User: A histidine on one helix stands out in this site on the HicB-like antitoxin domain protein from Acidobacteriota. How does the nanobody meet it?

Target: MKSVRKNRNGRVRKPEVPVTIGKYTFNVIITPNDPDGYLVTCPALPGLVTQGDTLEEAREMAADALACHLESMIEDGLPIPDDLTFITPVSVKVA

Starting nanobody: QVQLVESGGGLVQAGGSLRLACIASGRTSSIGAMAWFRQAPGKEREFVAAINWSGSYTYYGESVKGRFTISRDNAKNTVYLQMNRLKPEDTAVYFCAADRARPAGYFLLNGFPFWGQGTQVTVSS

This is the structural model for those sequences.
């Protein structure tokens, strides 16, 4: 974390320029991994992959990976994409 | 700063098996993940499999899931790709790649900076 101060929810502490990480929300896809665990991918950030041993750990690992990667993108001056993913069940009949 | 050397490629009949190895040297302490990619003639390079440095998890491309296994030895400088039930469409040059360590141990499949020279795998029918 460069040029920031931290108290609550921040890992950071520091100067003056208002650098806000902000609250970002991204959809992740969590699927069973082989031989075990749960694999995490993120449609809005193609190529990002992580995993957890349980669904709950996978959510935690997803949050950690997203936070680390987004901080890196911001530090490098890269635009953060909006997550425009819409997830919905669709039921069909097949003969 | 990281050199990768693949080995184990060759000619094999469909249904057969091969085991590729990739040995990393140089500044290997900075490696956080290793992966295999492949490129068939006239096609784009395709992700095959990846493993994080601690060996705690793997990720596979859909076309090889269930047939290929990526693994890592105890020395942590070598990864293997066990290829079973090979098909003619698996024919390609196979490349080893490495990525630096990342916080939280995640992969970026489109961000591997270090690459080997490749080893040819040919699967005959």
């Amino acid at each position: 974390m460069k040029s920031v101060r931290k108290n609550r929810n921040g890992r950071v502490r520091k100067p003056e320029v208002p650098v806000t990480i902000g609250k970002y929300t991204f959809n992740v896809i969590i699927t069973p991994n082989d031989p075990d665990g749960y694999l995490v991918t993120c449609p809005a950030l193609p190529g990002l992959v992580t995993q957890g041993d349980t669904l709950e750990e996978a959510r935690e690992m997803a949050a950690d990976a997203l936070a680390c990667h987004l901080e890196s993108m911001i530090e490098d001056g890269l635009p953060i994409p909006d997550d425009l993913t819409f997830i919905t069940p669709v039921s069909v009949k097949v003969a | 700063q990281v050199q990768l050397v693949e080995s184990g490629g060759g000619l094999v009949q469909a249904g057969g098996s091969l085991r590729l190895a990739c040995i990393a040297s140089g500044r290997t302490s900075s490696i956080g993940a290793m992966a295999w990619f492949r490129q068939a003639p006239g096609k784009e390079r395709e992700f095959v499999a990846a493993i994080n440095w601690s060996g705690s998890y793997t990720y596979y491309g859909e076309s090889v899931k269930g047939r290929f296994t990526i693994s890592r030895d105890n020395a942590k400088n070598t990864v293997y790709l066990q290829m079973n039930r090979l098909k003619p469409e698996d024919t390609a040059v196979y490349f080893c790649a490495a990525d630096r360590a990342r916080p939280a141990g995640y992969f970026l499949l489109n961000g591997f900076p270090f690459w080997g020279q490749g080893t040819q795998v040919t699967v005959s029918s």

Advisor: The target's H69 touches Y106 and L108 of the binder's CDR3 loop, while CDR2 lies along neighboring strands and loops. Numbering runs sequentially along each chain. All structures and outcomes here are predictions, with no measured affinity behind them.

User: Substitutions are in the binder, and their contacts are on the target. What does Y57->P + Y106->N + L109->E do to the starting baseline?

Advisor: Y57 touches T50 and Q51 and hydrogen-bonds to V49's backbone. Y106 contacts L48, A65 and H69, and L109 contacts G47 and V49. The variant ranks far worse, with no reliable placement. Losing so much hydrophobic surface may explain it.

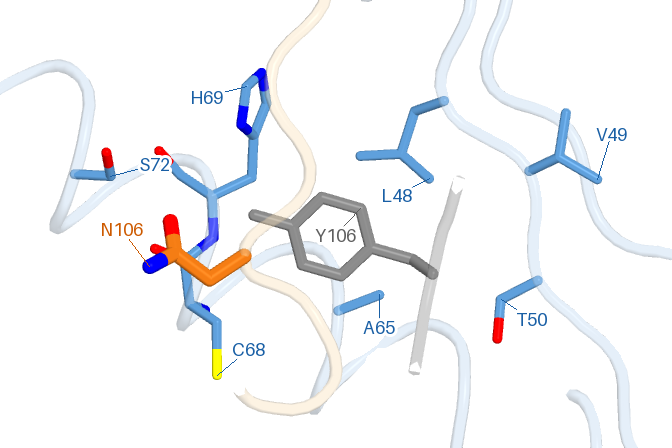
Y106->N overlaid on the baseline near L48, A65 and H69, with the old side chain gray, the new orange and target residues blue. Dashes in these pictures mark polar contacts in a single prediction; only those that persist from model to model count as bonds in the text.

User: And T58->S + P113->D?

Advisor: T58's backbone hydrogen-bonds to N33; P113 has no lasting contact. This pair ranks better and becomes the baseline. S58 keeps the bond, D113 stays free, and binder Y59 gains T41. Neither substitution can be credited alone.

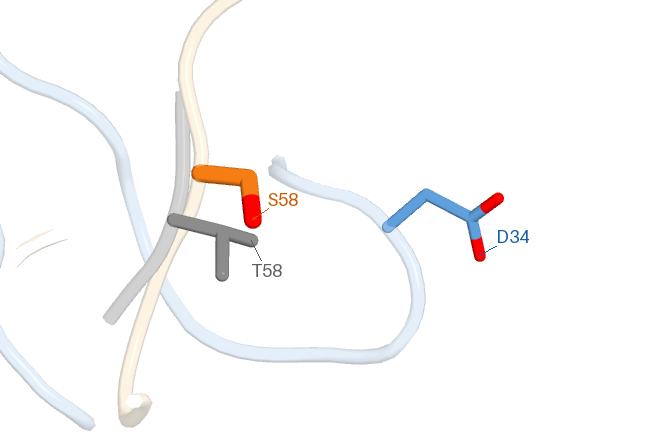
T58->S beside the target's D34.

User: What about Y57->E + Y59->L + Y106->N?

Advisor: Y57 now touches L39, T50 and Q51; Y59 covers L39, T41 and V49; Y106 meets L48, A65 and H69. Replacing them ranks far worse and leaves the docking uncertain, probably because three broad rings go at once.

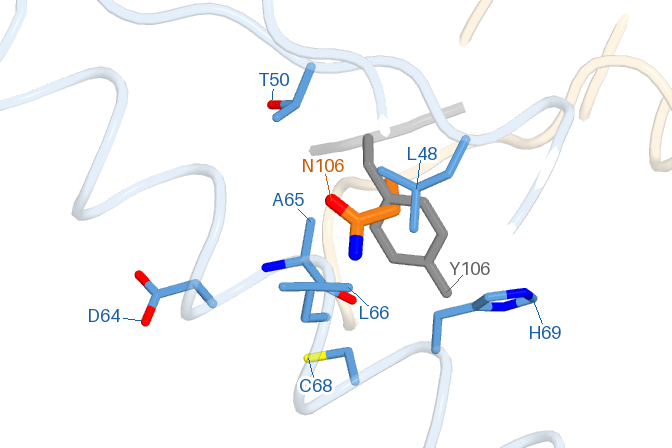
Y106->N overlaid on the baseline near L48, A65 and H69.

User: How does S58->T + L108->R fare?

Advisor: S58's backbone bonds to N33, and L108 rests against L48 and H69. The design ranks far worse, without a dependable pose. T58 is tolerated in the starting design, so suspicion falls on placing a charge against L48.

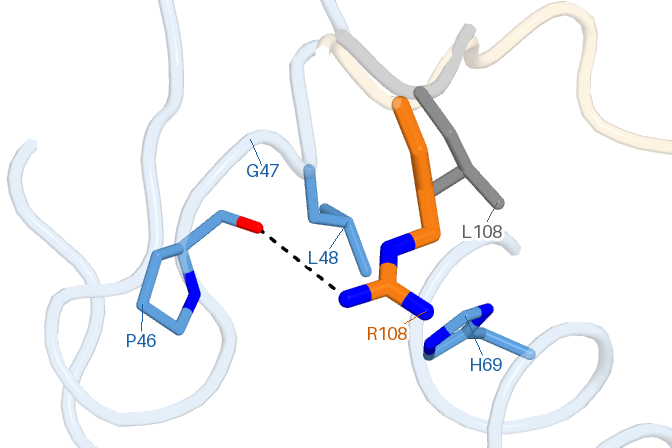
L108->R near L48 and H69.

User: And S58->T + Y106->Q + L108->M?

Advisor: Besides the N33 backbone bond, this involves both side chains touching L48 and H69. It also ranks far worse, with no settled position. Flexible chains may cover that patch less well than a ring and a leucine.

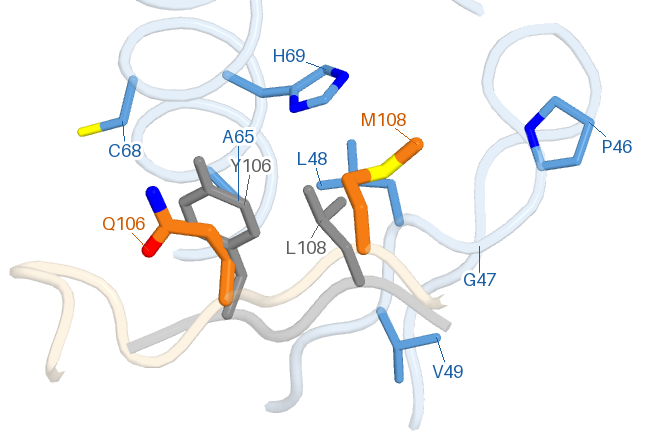
Y106->Q + L108->M near L48, A65 and H69.

User: What does F107->Y do alone?

Advisor: F107 lies against V49, and their backbones hydrogen-bond. Tyrosine ranks worse. It keeps both contacts, binder N110 gains a bond to P46's backbone, and Y57 trades T50 for G52 and D53. S58 loses its N33 bond, so the CDR2 shift may outweigh the gains.

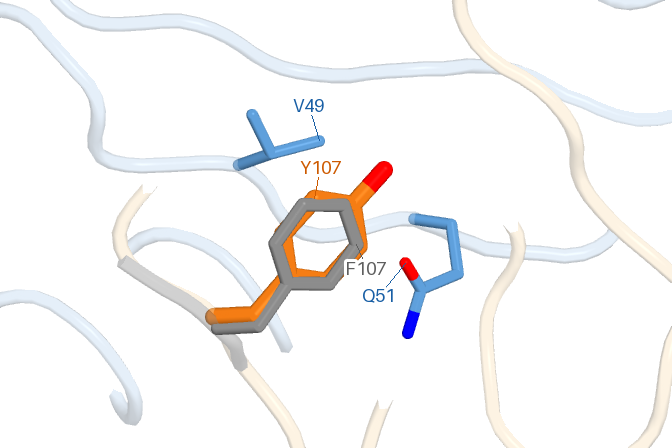
F107->Y near V49 and Q51.

User: What about S56->D + Y59->I + Y106->F?

Advisor: S56 grazes Q51, Y59 covers L39, T41 and V49, and Y106 meets L48, A65 and H69. The ranking is about level, so the baseline stays. D56 makes no lasting contact, I59 loses T41, F106 adds C68, and N110 bonds to P46. The ring at 106 seems to matter more than its hydroxyl, though effects could be cancelling.

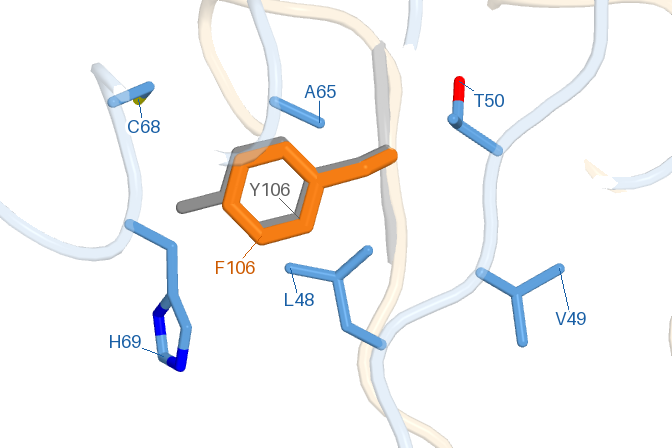
Y106->F near L48, A65, C68 and H69.

User: And A104->G?

Advisor: A104 sits against D64 on the helix. Glycine ranks better and is carried forward. It only brushes M61, D64, A65 and C68, but neighboring G105 gains a backbone hydrogen bond to T50. Removing the methyl probably lets the loop settle.

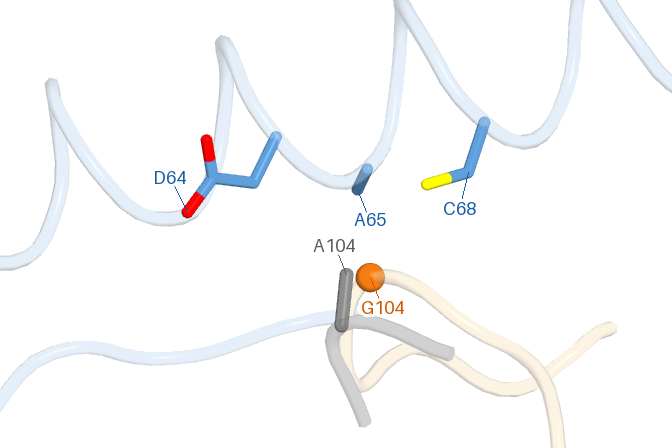
A104->G near D64, A65 and C68.

User: How about S54->D + Y57->K + S58->T?

Advisor: S54 has no regular partner, Y57 touches T50 and Q51, and S58 bonds to N33. Together the substitutions rank far worse. D54 stays free, and K57 keeps Q51 and forms a salt bridge with D53, but T58 only skims N33. The bridge apparently cannot offset the lost ring and bond.

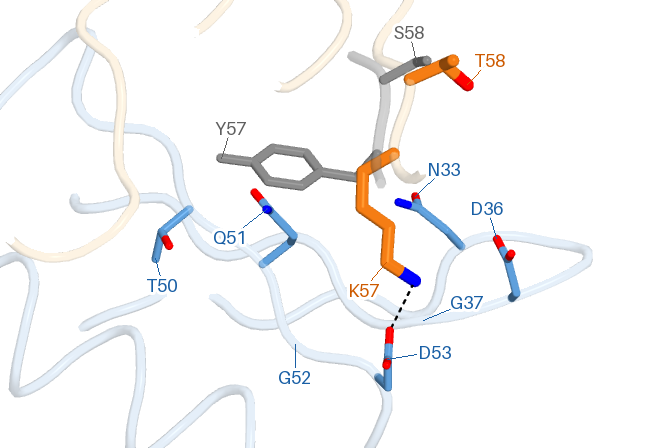
Y57->K + S58->T near N33, Q51 and D53.

User: What happens with S58->T + G104->N?

Advisor: S58 holds the N33 bond, and G104 lightly touches the helix. The result ranks far worse. T58 keeps its bond and N104 hydrogen-bonds to M61's backbone and D64, but G105 loses T50, Y106 its bond to H69, and L109 its V49 contact. The larger side chain plausibly displaces the loop.

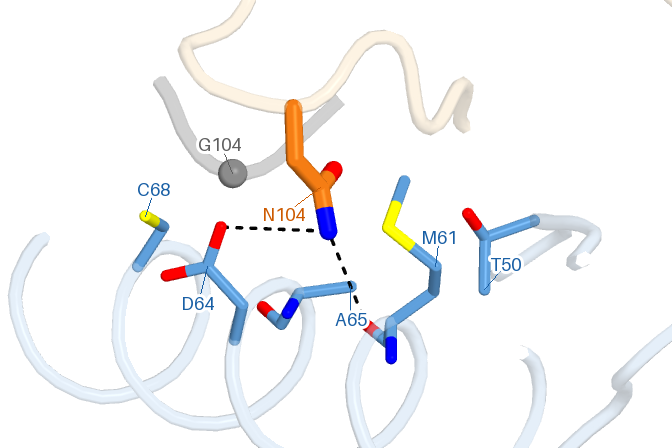
G104->N near M61, D64 and A65.

User: And S56->R + Y106->D + L108->V?

Advisor: S56 grazes Q51, while Y106 and L108 cover L48 and H69. This ranks far worse, and no trustworthy complex emerges. Aspartate and a shorter valine likely suit that largely nonpolar patch poorly.

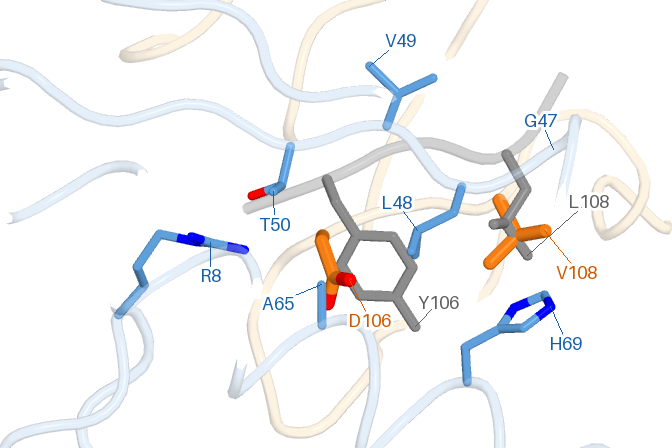
Y106->D + L108->V near L48, A65 and H69.

User: What about Y57->K + S58->T + F107->Y?

Advisor: Y57 touches T50 and Q51, S58 bonds to N33, and F107 pairs with V49. The combination ranks better, making it the new baseline. K57 contacts Q51 and G52 and bridges to D53, while T58's backbone bonds to both N33 and Q51. Y107 retains V49, and N110 bonds to P46. Y107 alone shifts CDR2 toward D53, which may suit a lysine there.

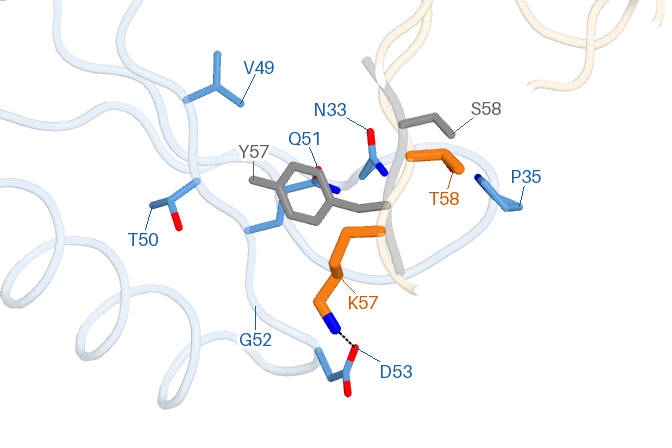
Y57->K + S58->T near N33, Q51, G52 and D53.

User: How does G104->K + Y107->M + N110->L do?

Advisor: G104 brushes the helix, Y107 pairs with V49, and N110 bonds to P46's backbone. The trio ranks far worse, its placement unresolved. Lysine may crowd the helix, methionine lacks the ring, and leucine's side chain cannot hydrogen-bond, but their shares are unknown.

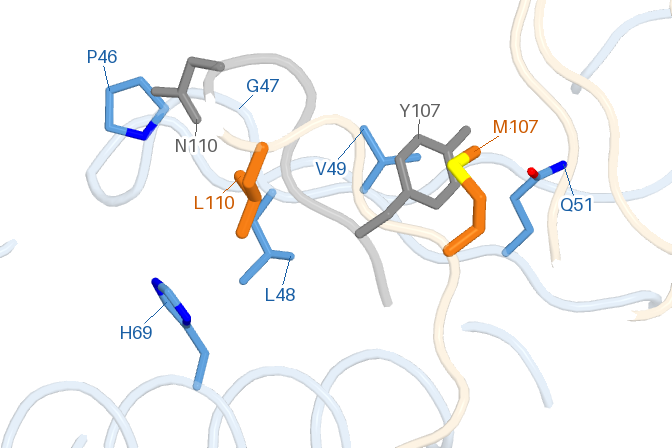
N110->L + Y107->M overlaid on the baseline near P46 and V49.

User: And Y106->G + Y107->W?

Advisor: Y106 contacts L48 and A65 and hydrogen-bonds to H69; Y107 lies against V49. Changing both ranks far worse, with no convincing pose. Glycine presumably leaves the patch uncovered, so tryptophan cannot be judged separately.

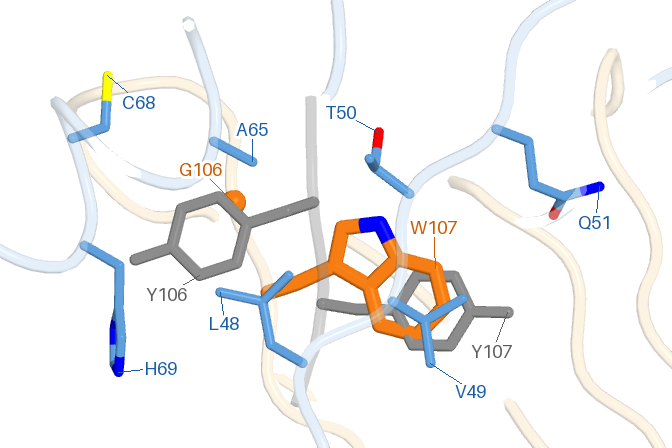
Y106->G + Y107->W overlaid on the baseline near L48, V49 and H69.

User: What does K57->F + D99->Q + Y107->F give?

Advisor: K57 bridges to D53, D99 has no lasting contact, and Y107 pairs with V49. This version ranks worse. F57 touches V49, T50 and Q51, Q99 stays free, and F107 keeps V49. Losing the salt bridge and the T58–Q51 and N110–P46 bonds may account for the drop.

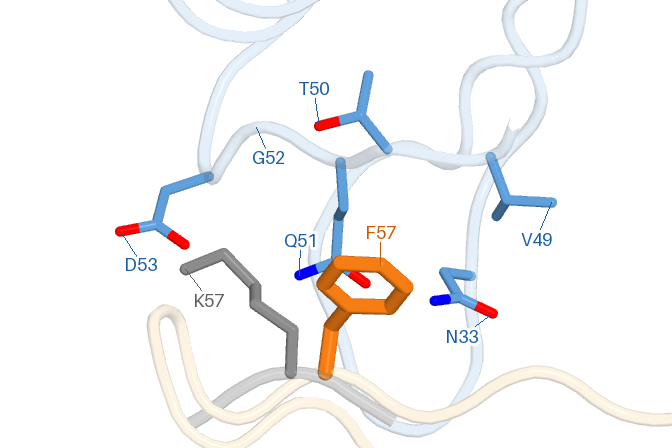
K57->F near V49, T50, Q51 and D53.

User: And Y107->F alone?

Advisor: Y107 touches V49 and pairs with its backbone. Without the hydroxyl, the design ranks far worse. F107 keeps both contacts, while N110 loses its bond to P46, which hardly explains so large a drop. With round six, this suggests tyrosine's value depends on the rest of the design, perhaps on K57.

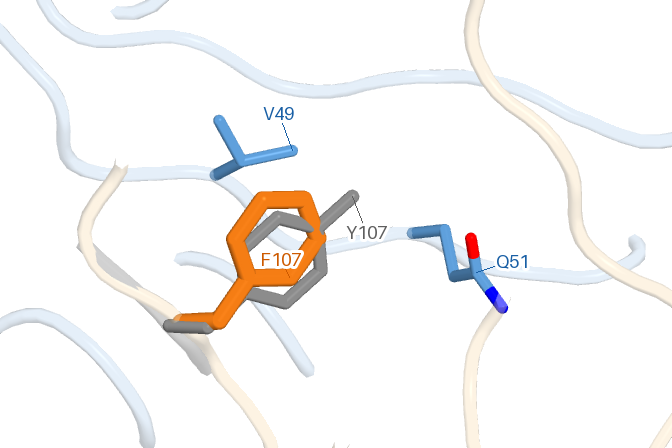
Y107->F near V49 and Q51.

User: Which design is best overall?

Advisor: The round twelve design ranks far better than the start and has a confidently predicted interface. It carries Y57->K + A104->G + F107->Y + P113->D, with position 58 back to threonine.

Final nanobody: QVQLVESGGGLVQAGGSLRLACIASGRTSSIGAMAWFRQAPGKEREFVAAINWSGSKTYYGESVKGRFTISRDNAKNTVYLQMNRLKPEDTAVYFCAADRARPGGYYLLNGFDFWGQGTQVTVSS

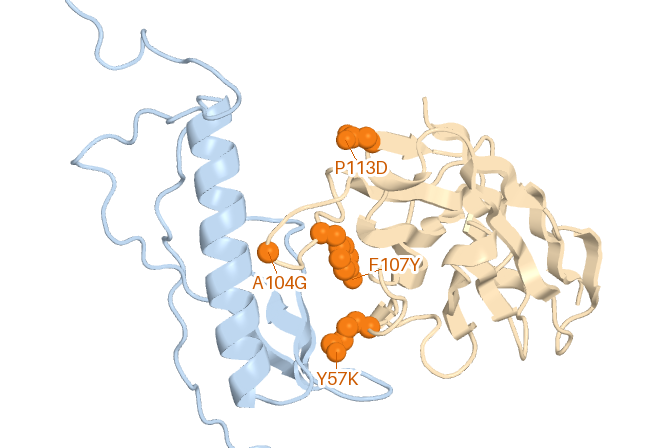
The whole final complex, with the target pale blue, the binder pale orange and side chains differing from the start as orange spheres.

User: So what does this target want from a binder?

Advisor: The predictions favor an aromatic ring at binder position 106 and leucine at 108, covering the target's L48 and H69. Backbone bonds from 105, 107 and 109 hold T50, V49 and G47, with N110 reaching P46 and glycine at 104 leaving room beside the helix. In CDR2, they favor a hydrophobic residue at 59 over L39 and V49, the backbone bond from 58 to N33, and K57 bridging to D53 when accompanied by T58 and Y107.

They argue against nonaromatic residues at 106, charge at 108 or 109, and bulk at 104, although that evidence comes from combined substitutions. They also disfavor pairing K57 with F107, so those positions are best chosen together.